# Reading an antibody interface with Ferredoxin-1

The starting design is an antibody Fv that sits on a largely acidic, loop-rich surface of Ferredoxin-1 from Actinomycetota. All structures here are predicted, and every verdict on binding is computed from them rather than measured.

Target: MAKTHRVTFKKSGITIEVAEDEYILEKAEEAGMDLPYDCRSGTCTTCMQRCLEGEVDQDLAFAISDEELEEGYRLICIGSPLSDVTLDA

Starting design: VH: EVQLVESGGGLVQPGGSLRLSCAASGFIFHKYQMNWVRQAPGKGLEWVGEIQPKLFDYTTHYAESVKGRFTISRDDSKNSLYLQMNSLKTEDTAVYYCARRHGRRGGRRRGGNDEAPWGQGTTVTVSS VL: DIVMTQTPLSLSVTPGQPASISCKSSQSVRLYPDLNFLNWVLQKPGQSPQRLIYEASYRYSGVPDRFSGSGSGTDFTLKISRVEAEDVGVYYCMQDLSHPTFGQGTKLEIK

Here is the predicted structure of the unmutated complex.
Amino acid sequence: MAKTHRVTFKKSGITIEVAEDEYILEKAEEAGMDLPYDCRSGTCTTCMQRCLEGEVDQDLAFAISDEELEEGYRLICIGSPLSDVTLDA
Amino acid sequence: EVQLVESGGGLVQPGGSLRLSCAASGFIFHKYQMNWVRQAPGKGLEWVGEIQPKLFDYTTHYAESVKGRFTISRDDSKNSLYLQMNSLKTEDTAVYYCARRHGRRGGRRRGGNDEAPWGQGTTVTVSS
Amino acid sequence: DIVMTQTPLSLSVTPGQPASISCKSSQSVRLYPDLNFLNWVLQKPGQSPQRLIYEASYRYSGVPDRFSGSGSGTDFTLKISRVEAEDVGVYYCMQDLSHPTFGQGTKLEIK
Repeated sequence: MAKTHRVTFKKSGITIEVAEDEYILEKAEEAGMDLPYDCRSGTCTTCMQRCLEGEVDQDLAFAISDEELEEGYRLICIGSPLSDVTLDA
Repeated sequence: EVQLVESGGGLVQPGGSLRLSCAASGFIFHKYQMNWVRQAPGKGLEWVGEIQPKLFDYTTHYAESVKGRFTISRDDSKNSLYLQMNSLKTEDTAVYYCARRHGRRGGRRRGGNDEAPWGQGTTVTVSS
Repeated sequence: DIVMTQTPLSLSVTPGQPASISCKSSQSVRLYPDLNFLNWVLQKPGQSPQRLIYEASYRYSGVPDRFSGSGSGTDFTLKISRVEAEDVGVYYCMQDLSHPTFGQGTKLEIK
């Protein structure tokens, strides 16, 4: 069973639960949020959000640069939480 | 640890059918694009086809040499990948490998075995 | 399809000496800004293929540091700084920007 974590969207004030094998964007959309996306495949950056706290799996995030990762940016269309997470969105 | 184990190979006559399976463990199978790759005796590696994860509606693509004859499917609840081979030809004789697409550098923070190994392969021989 | 061309197709090396293998793709396998979908795979005699390098230059876990990859776009190189007996086998480059395609292979032997 995949462990679940809380994902908090700081600007909207919304918190959702997302499992480690689920995608943050998809779960946010199921909760009624309207977040940017295009490819949903990790090959563009339209779903990029800044992660303020926590860890997000980016194994499929091909379009994001190493510098963007180090600055806390994450592609949430193919990203899953590995801890409780706070996003600047 | 990440493991891929192919099975279902054997000897079959031209025109026959065979179904290959690949059992996956050690990673979140349903997130990954999966591939079948084959190697004819004494030859190099040849891509056979791919299947996308659920996020991309399990879309499949095939090498021209097998299109219309081979069908790739997956069962994410069983962590299993399948290759249905119909109308087999002698040139389909090969060792068949399943393979996971590699991940992005620096993209996972945990899982010391984040490499996508090849399986051991399963041998298909098509001869009369 | 993206065609991958390896040179040389065969290489015989004295133990302890360096080796270098070139791989050229028929079109760029780089996704802007800096991600190259170029991989190197080794098949040792009697074994299944094993992954060596991904994203042109990054070693998989357990791969000795005498293996290094370089290049971008269409031109890529695998180098072995000091060849050892365990390095014998066939080396393939492979792109996966689109569906995977492989080079013809380079057979490495010890002389």

Binder residues carry HC (heavy chain) or LC (light chain) and are numbered sequentially along each chain. Unprefixed residues belong to the target.

The third heavy-chain loop reaches E55, D57 and D66 with arginines, while the first lies against D21, Y23, D59 and L60. The first light-chain loop gathers around F62 and A63. Each step mutates the working design, the best so far, and is judged against it.

## Step 1: HC R101K

Q: HC R101, in the third heavy-chain loop, only grazes F62. What does lysine do there?

A: It is predicted to boost binding, and HC R101K enters the working design. Lysine keeps the positive charge and rests against F62, probably because its slimmer tip fits more easily beside the ring.

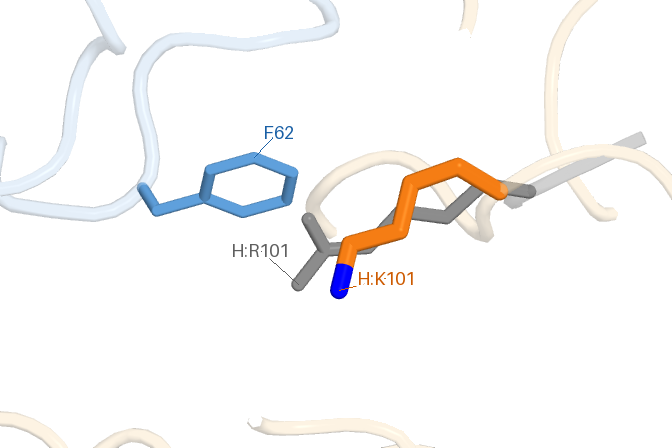
HC R101K beside F62, with the old side chain gray, the new one orange and target residues blue. Here and below, any dashes link polar atoms that lie close in one sampled model; some don't hold up in repeat predictions, and the text doesn't count them.

## Step 2: LC Y32H

Q: LC Y32, in the first light-chain loop, has no lasting contact with the target. How does histidine compare?

A: This mutation is expected to help, so it joins HC R101K in the working design. Histidine hydrogen-bonds to the F62 backbone and lies against A63, although LC L31 leaves T43. The smaller ring plausibly places a polar group where tyrosine could not.

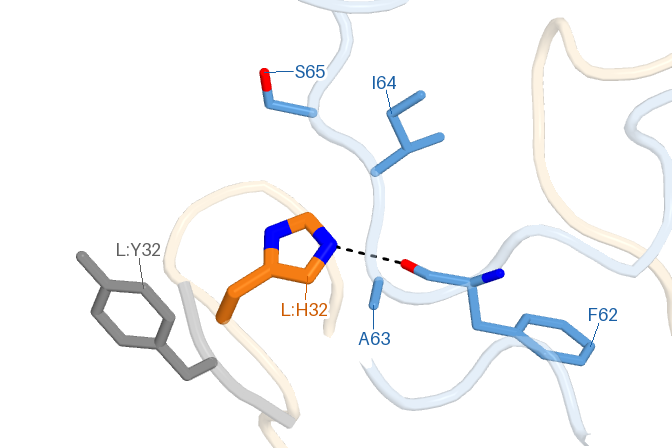
LC Y32H with F62, A63, I64 and S65.

## Step 3: LC D34N

Q: LC D34 hydrogen-bonds to the D66 backbone, but also lies near that residue's negative charge. What follows from neutral asparagine?

A: Predicted binding diminishes sharply, and aspartate stays. Asparagine holds no steady contact, while LC L31 regains T43 and HC K31 meets D21. The backbone hydrogen bond may be worth more than relief from charge repulsion.

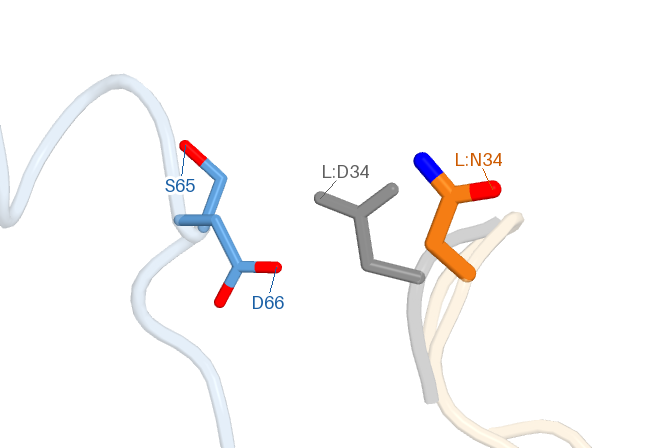
LC D34N near S65 and D66.

## Step 4: LC L31H

Q: LC L31 lies against F62 and A63. What happens when it becomes histidine?

A: The change is expected to hurt greatly and is dropped. Histidine meets T43 instead, and neighbouring LC H32 loses both its F62 hydrogen bond and its A63 contact. New contacts from LC P33 to A63 and HC R100 to D59 apparently cannot compensate. Leucine may help position the whole loop.

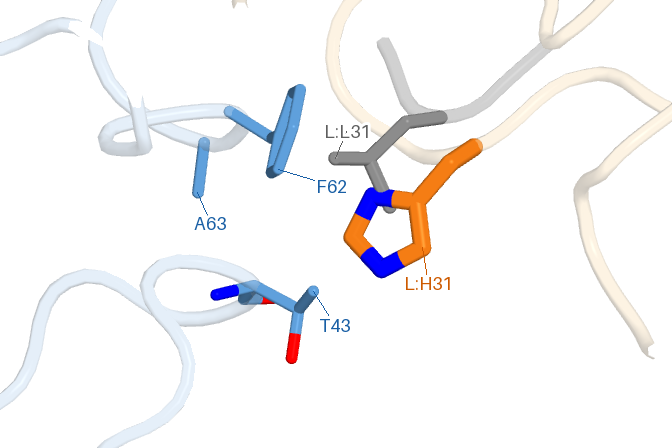
LC L31H among T43, F62 and A63.

## Step 5: HC Y32Q

Q: HC Y32, in the first heavy-chain loop, hydrogen-bonds to D59 and leans on L60. How does glutamine fare?

A: It is predicted to diminish binding markedly, so tyrosine remains. Glutamine only brushes D59 and misses L60, and HC R104 stops packing against D59. A flexible amide seems unable to replace a ring that provides both packing and a well-placed hydroxyl.

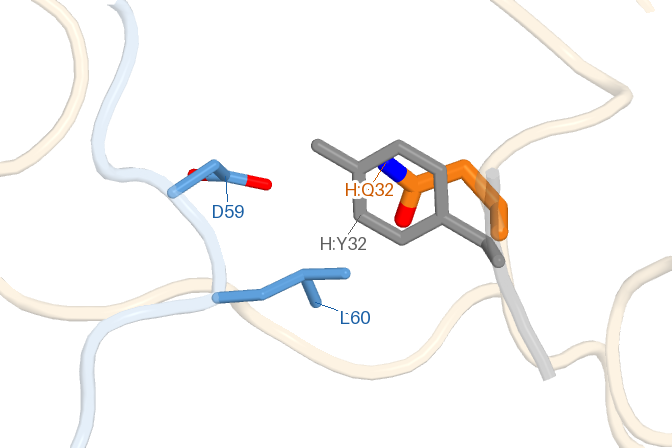
HC Y32Q with D59 and L60.

## Step 6: HC K31N

Q: Next door, HC K31 rests on Y23 and hydrogen-bonds to S80. What is the effect of asparagine?

A: Predicted binding is essentially unchanged, and the working design keeps lysine. Asparagine retains the Y23 contact without the S80 bond, suggesting that neither this bond nor the charge contributes much.

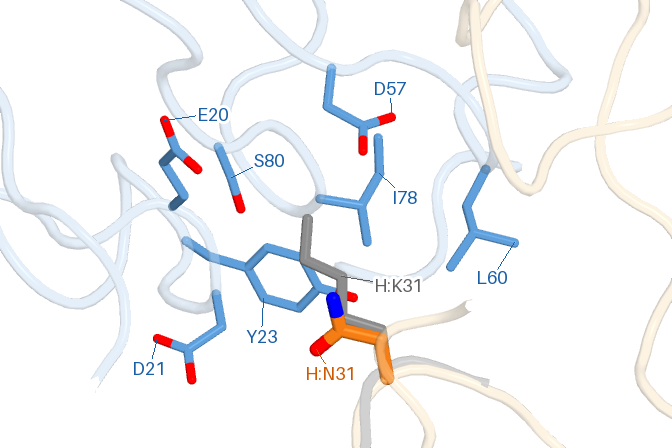
HC K31N amid target residues including D21, Y23 and S80.

## Step 7: HC R100H

Q: HC R100, near the base of the third heavy-chain loop, makes only glancing contact with D59. What about histidine?

A: It is expected to hurt and is set aside. Histidine finds no stable partner on the target. The contacts explain little here, though losing positive charge near an acidic surface may matter.

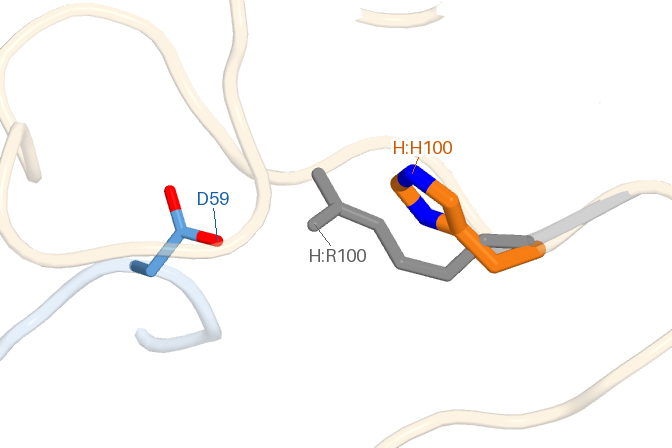
HC R100H near D59.

## Step 8: HC Y32H

Q: HC Y32 touches both D59 and L60. What does histidine, another polar aromatic residue, do in its place?

A: The prediction is for greatly diminished binding, so tyrosine stays. Histidine scarcely reaches D59 and loses L60. Elsewhere HC K101 leaves F62, while HC L55 gains I78 and HC R104 bonds to the S65 backbone. The smaller side chain is probably too short for tyrosine's two jobs.

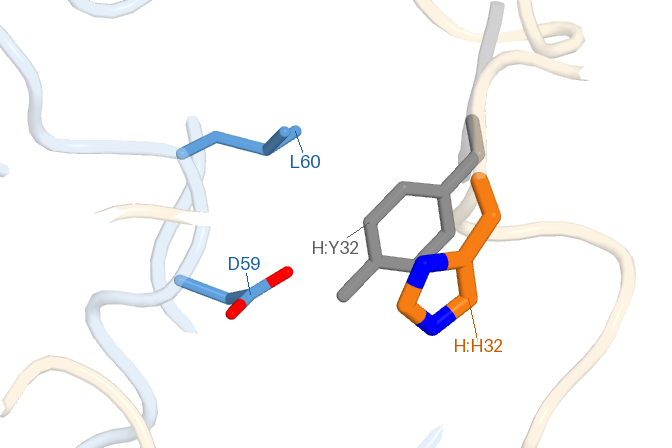
HC Y32H beside D59 and L60.

## Step 9: HC G103Y

Q: HC G103, in the third heavy-chain loop, skims D59 and F62. What comes of adding a tyrosine side chain?

A: This is expected to hurt severely, and glycine is retained. Tyrosine presses against D59, and a backbone hydrogen bond to D59 shifts from HC G107 to HC R108. The added bulk may push the loop out of its preferred shape.

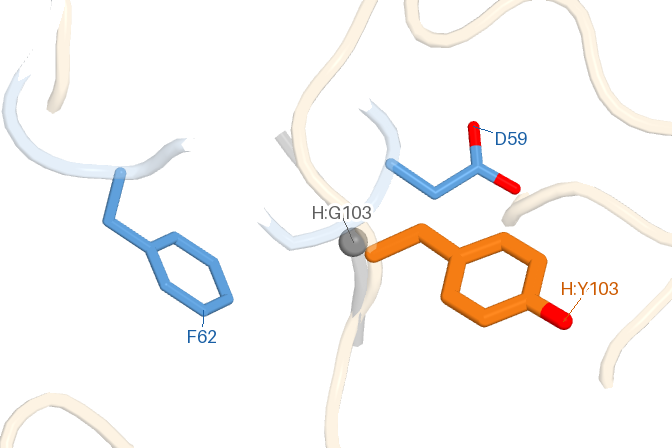
HC G103Y with D59 and F62.

## Step 10: LC F37L

Q: LC F37 sets its ring against F62. How does leucine, also hydrophobic, compare?

A: Leucine is predicted to diminish binding and is not kept. It still touches F62, so the pattern of contacts does not explain the difference. A broad aromatic face may simply fit that ring better.

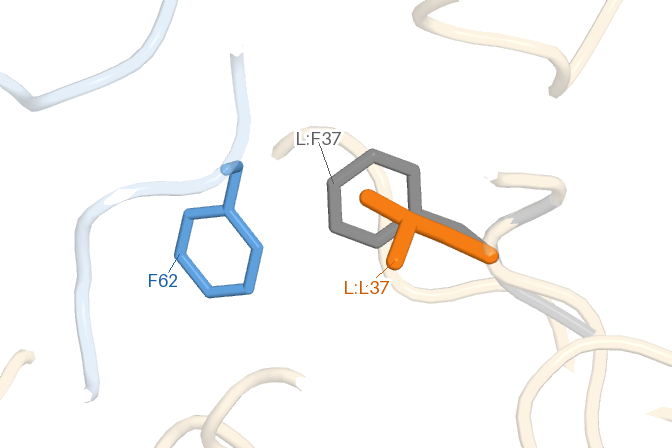
LC F37L beside F62.

## Step 11: HC R105Y

Q: HC R105, in the third heavy-chain loop, forms a salt bridge with D66. What does tyrosine change?

A: Modelled binding diminishes steeply, leaving arginine in place. Tyrosine only grazes D66, and HC G107 loses its backbone bond to D59. The likely cause is the missing charge pair, perhaps compounded by a shift in the loop.

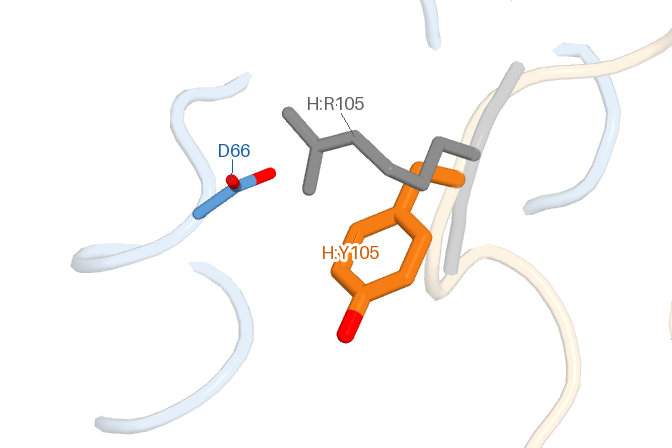
HC R105Y near D66.

## Step 12: HC G107N

Q: The backbone of HC G107 hydrogen-bonds to the backbones of Q58 and D59. What happens with asparagine?

A: The mutation is expected to hurt, so glycine stays. Asparagine bonds to the Q58 backbone and touches D59, but the backbone pairing is gone. HC R109 gains a salt bridge to D57, while HC R104 leaves F62. A side chain here probably prevents the two backbones from approaching closely.

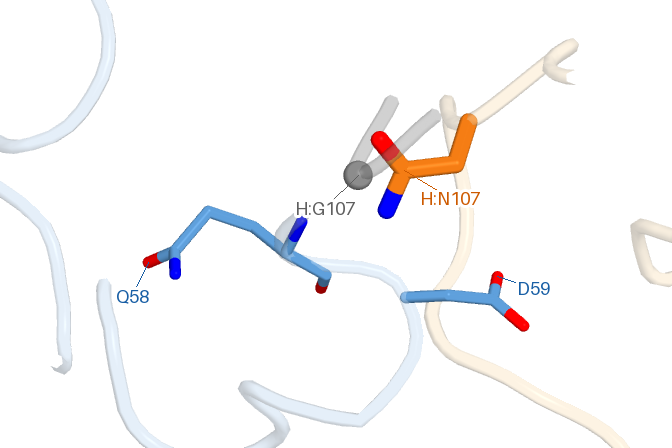
HC G107N with Q58 and D59.

## Step 13: HC Y32R

Q: HC Y32 bonds to acidic D59 while resting on L60. What results from positively charged arginine?

A: It is predicted to diminish binding substantially and is discarded. Arginine does form a salt bridge with D59, but L60 is lost, as is packing from HC K101 to F62 and HC R104 to D59. Glutamine, histidine and arginine all give up L60, which suggests that the fit of the tyrosine ring matters more than charge.

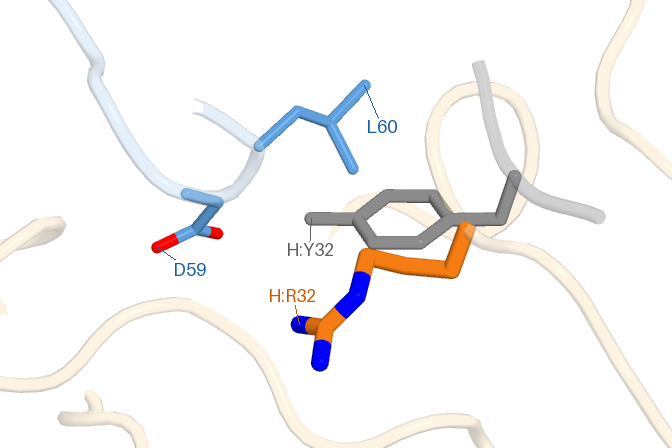
HC Y32R next to D59 and L60.

## Step 14: HC R104K

Q: HC R104 hydrogen-bonds to the backbones of D59, A61 and I64, lies against D59, A61 and F62, and forms a salt bridge with D66. How does lysine perform?

A: The swap is expected to hurt badly, and arginine remains. Lysine keeps the D59 and I64 bonds and much of the packing, but loses the A61 bond and the D66 salt bridge. Arginine's branched tip can engage several partners at once, which a single amine apparently cannot match here.

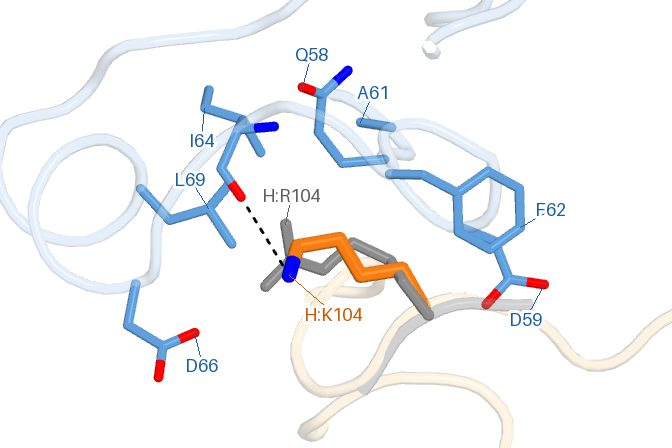
HC R104K amid target residues including D59, A61, F62, I64 and D66.

## Step 15: HC G107S

Q: HC G107 pairs its backbone with those of Q58 and D59. What does a side chain as small as serine do?

A: Serine is predicted to diminish binding and is not carried forward. It touches and hydrogen-bonds to D59, and HC R109 again gains D57, yet the backbone pairing disappears as it does with asparagine. Even a small side chain seems to disturb this arrangement.

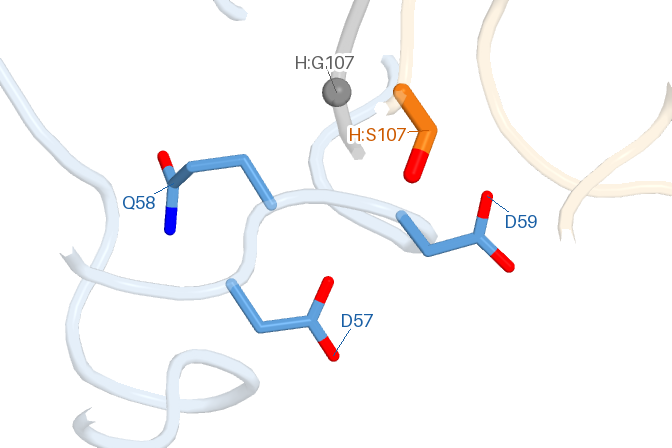
HC G107S with D57, Q58 and D59.

## Step 16: LC L35A

Q: LC L35 is among the side chains surrounding F62. What follows from trimming it to alanine?

A: Trimming is expected to hurt, so leucine stays. Alanine hardly reaches F62, probably leaving part of the hydrophobic ring uncovered.

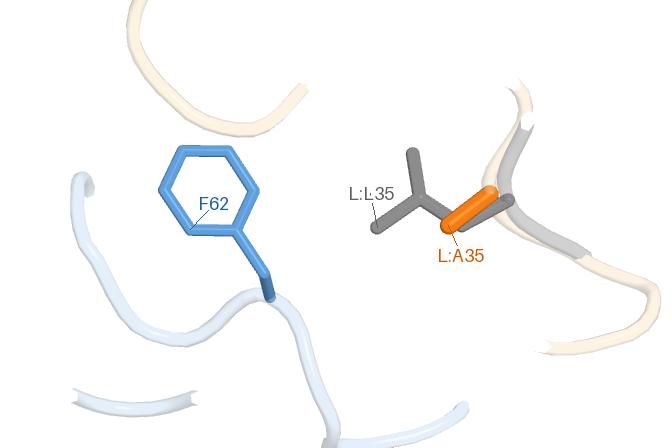
LC L35A beside F62.

## Step 17: LC D34G

Q: LC D34 bonds to the D66 backbone despite their like charges. What happens when glycine removes the side chain altogether?

A: Predicted binding diminishes, and aspartate is retained. Glycine, like asparagine, makes no lasting contact, again pointing to the value of that hydrogen bond. The contacts do not explain why glycine costs less than asparagine.

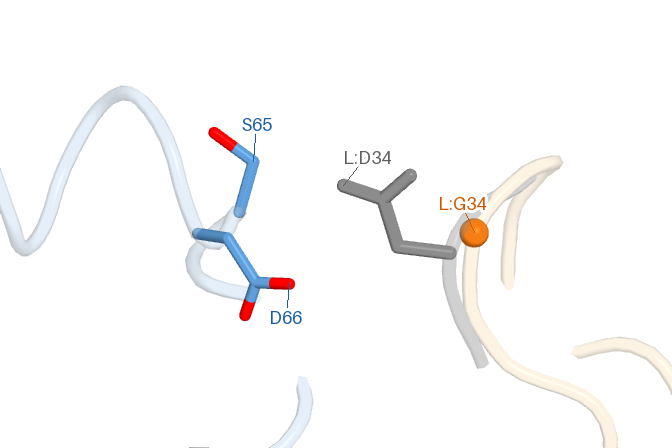
LC D34G near S65 and D66.

## The final design

The best design overall is HC R101K + LC Y32H. Together these mutations are predicted to boost binding greatly over the start, although confidence in the modelled interface is only moderate.

Final design: VH: EVQLVESGGGLVQPGGSLRLSCAASGFIFHKYQMNWVRQAPGKGLEWVGEIQPKLFDYTTHYAESVKGRFTISRDDSKNSLYLQMNSLKTEDTAVYYCARKHGRRGGRRRGGNDEAPWGQGTTVTVSS VL: DIVMTQTPLSLSVTPGQPASISCKSSQSVRLHPDLNFLNWVLQKPGQSPQRLIYEASYRYSGVPDRFSGSGSGTDFTLKISRVEAEDVGVYYCMQDLSHPTFGQGTKLEIK

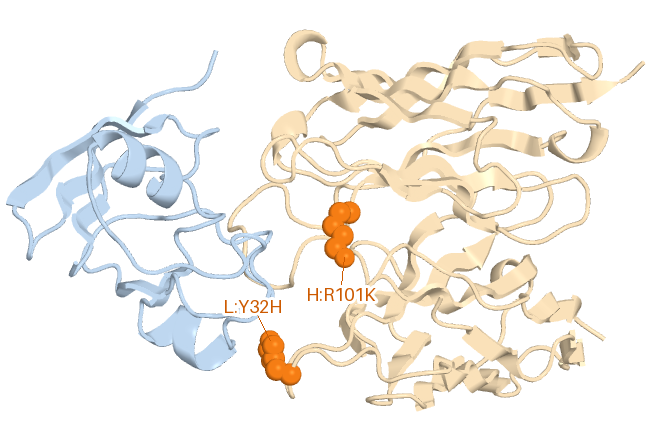
The final complex, with the target pale blue, the binder pale orange and the side chains of HC R101K + LC Y32H as orange spheres.

## What this target wants from a binder

The predictions favor a close-fitting collar around F62 and A63: leucines at LC 31 and LC 35, phenylalanine at LC 37, lysine at HC 101, and histidine at LC 32 to reach the target backbone.

Along the acidic stretch from D57 to D66, they favor arginines at HC 104 and HC 105, both paired with D66, and at HC 100 for less clear reasons. HC R108 pairs with D57, though no step tests it. Charge alone is a poor guide, however. Tyrosine is preferred at HC 32, where it spans D59 and L60, and aspartate at LC 34, where it bonds to the D66 backbone. HC 31 looks more tolerant, accepting asparagine with little predicted change.

The predictions argue against adding side chains at HC G103 or HC G107, shrinking the hydrophobic residues around F62, and trading hydrogen bonds to the target backbone for a seemingly better charge match. Even a conservative swap depends on its setting: arginine to lysine is expected to help at HC 101 and to hurt greatly at HC 104.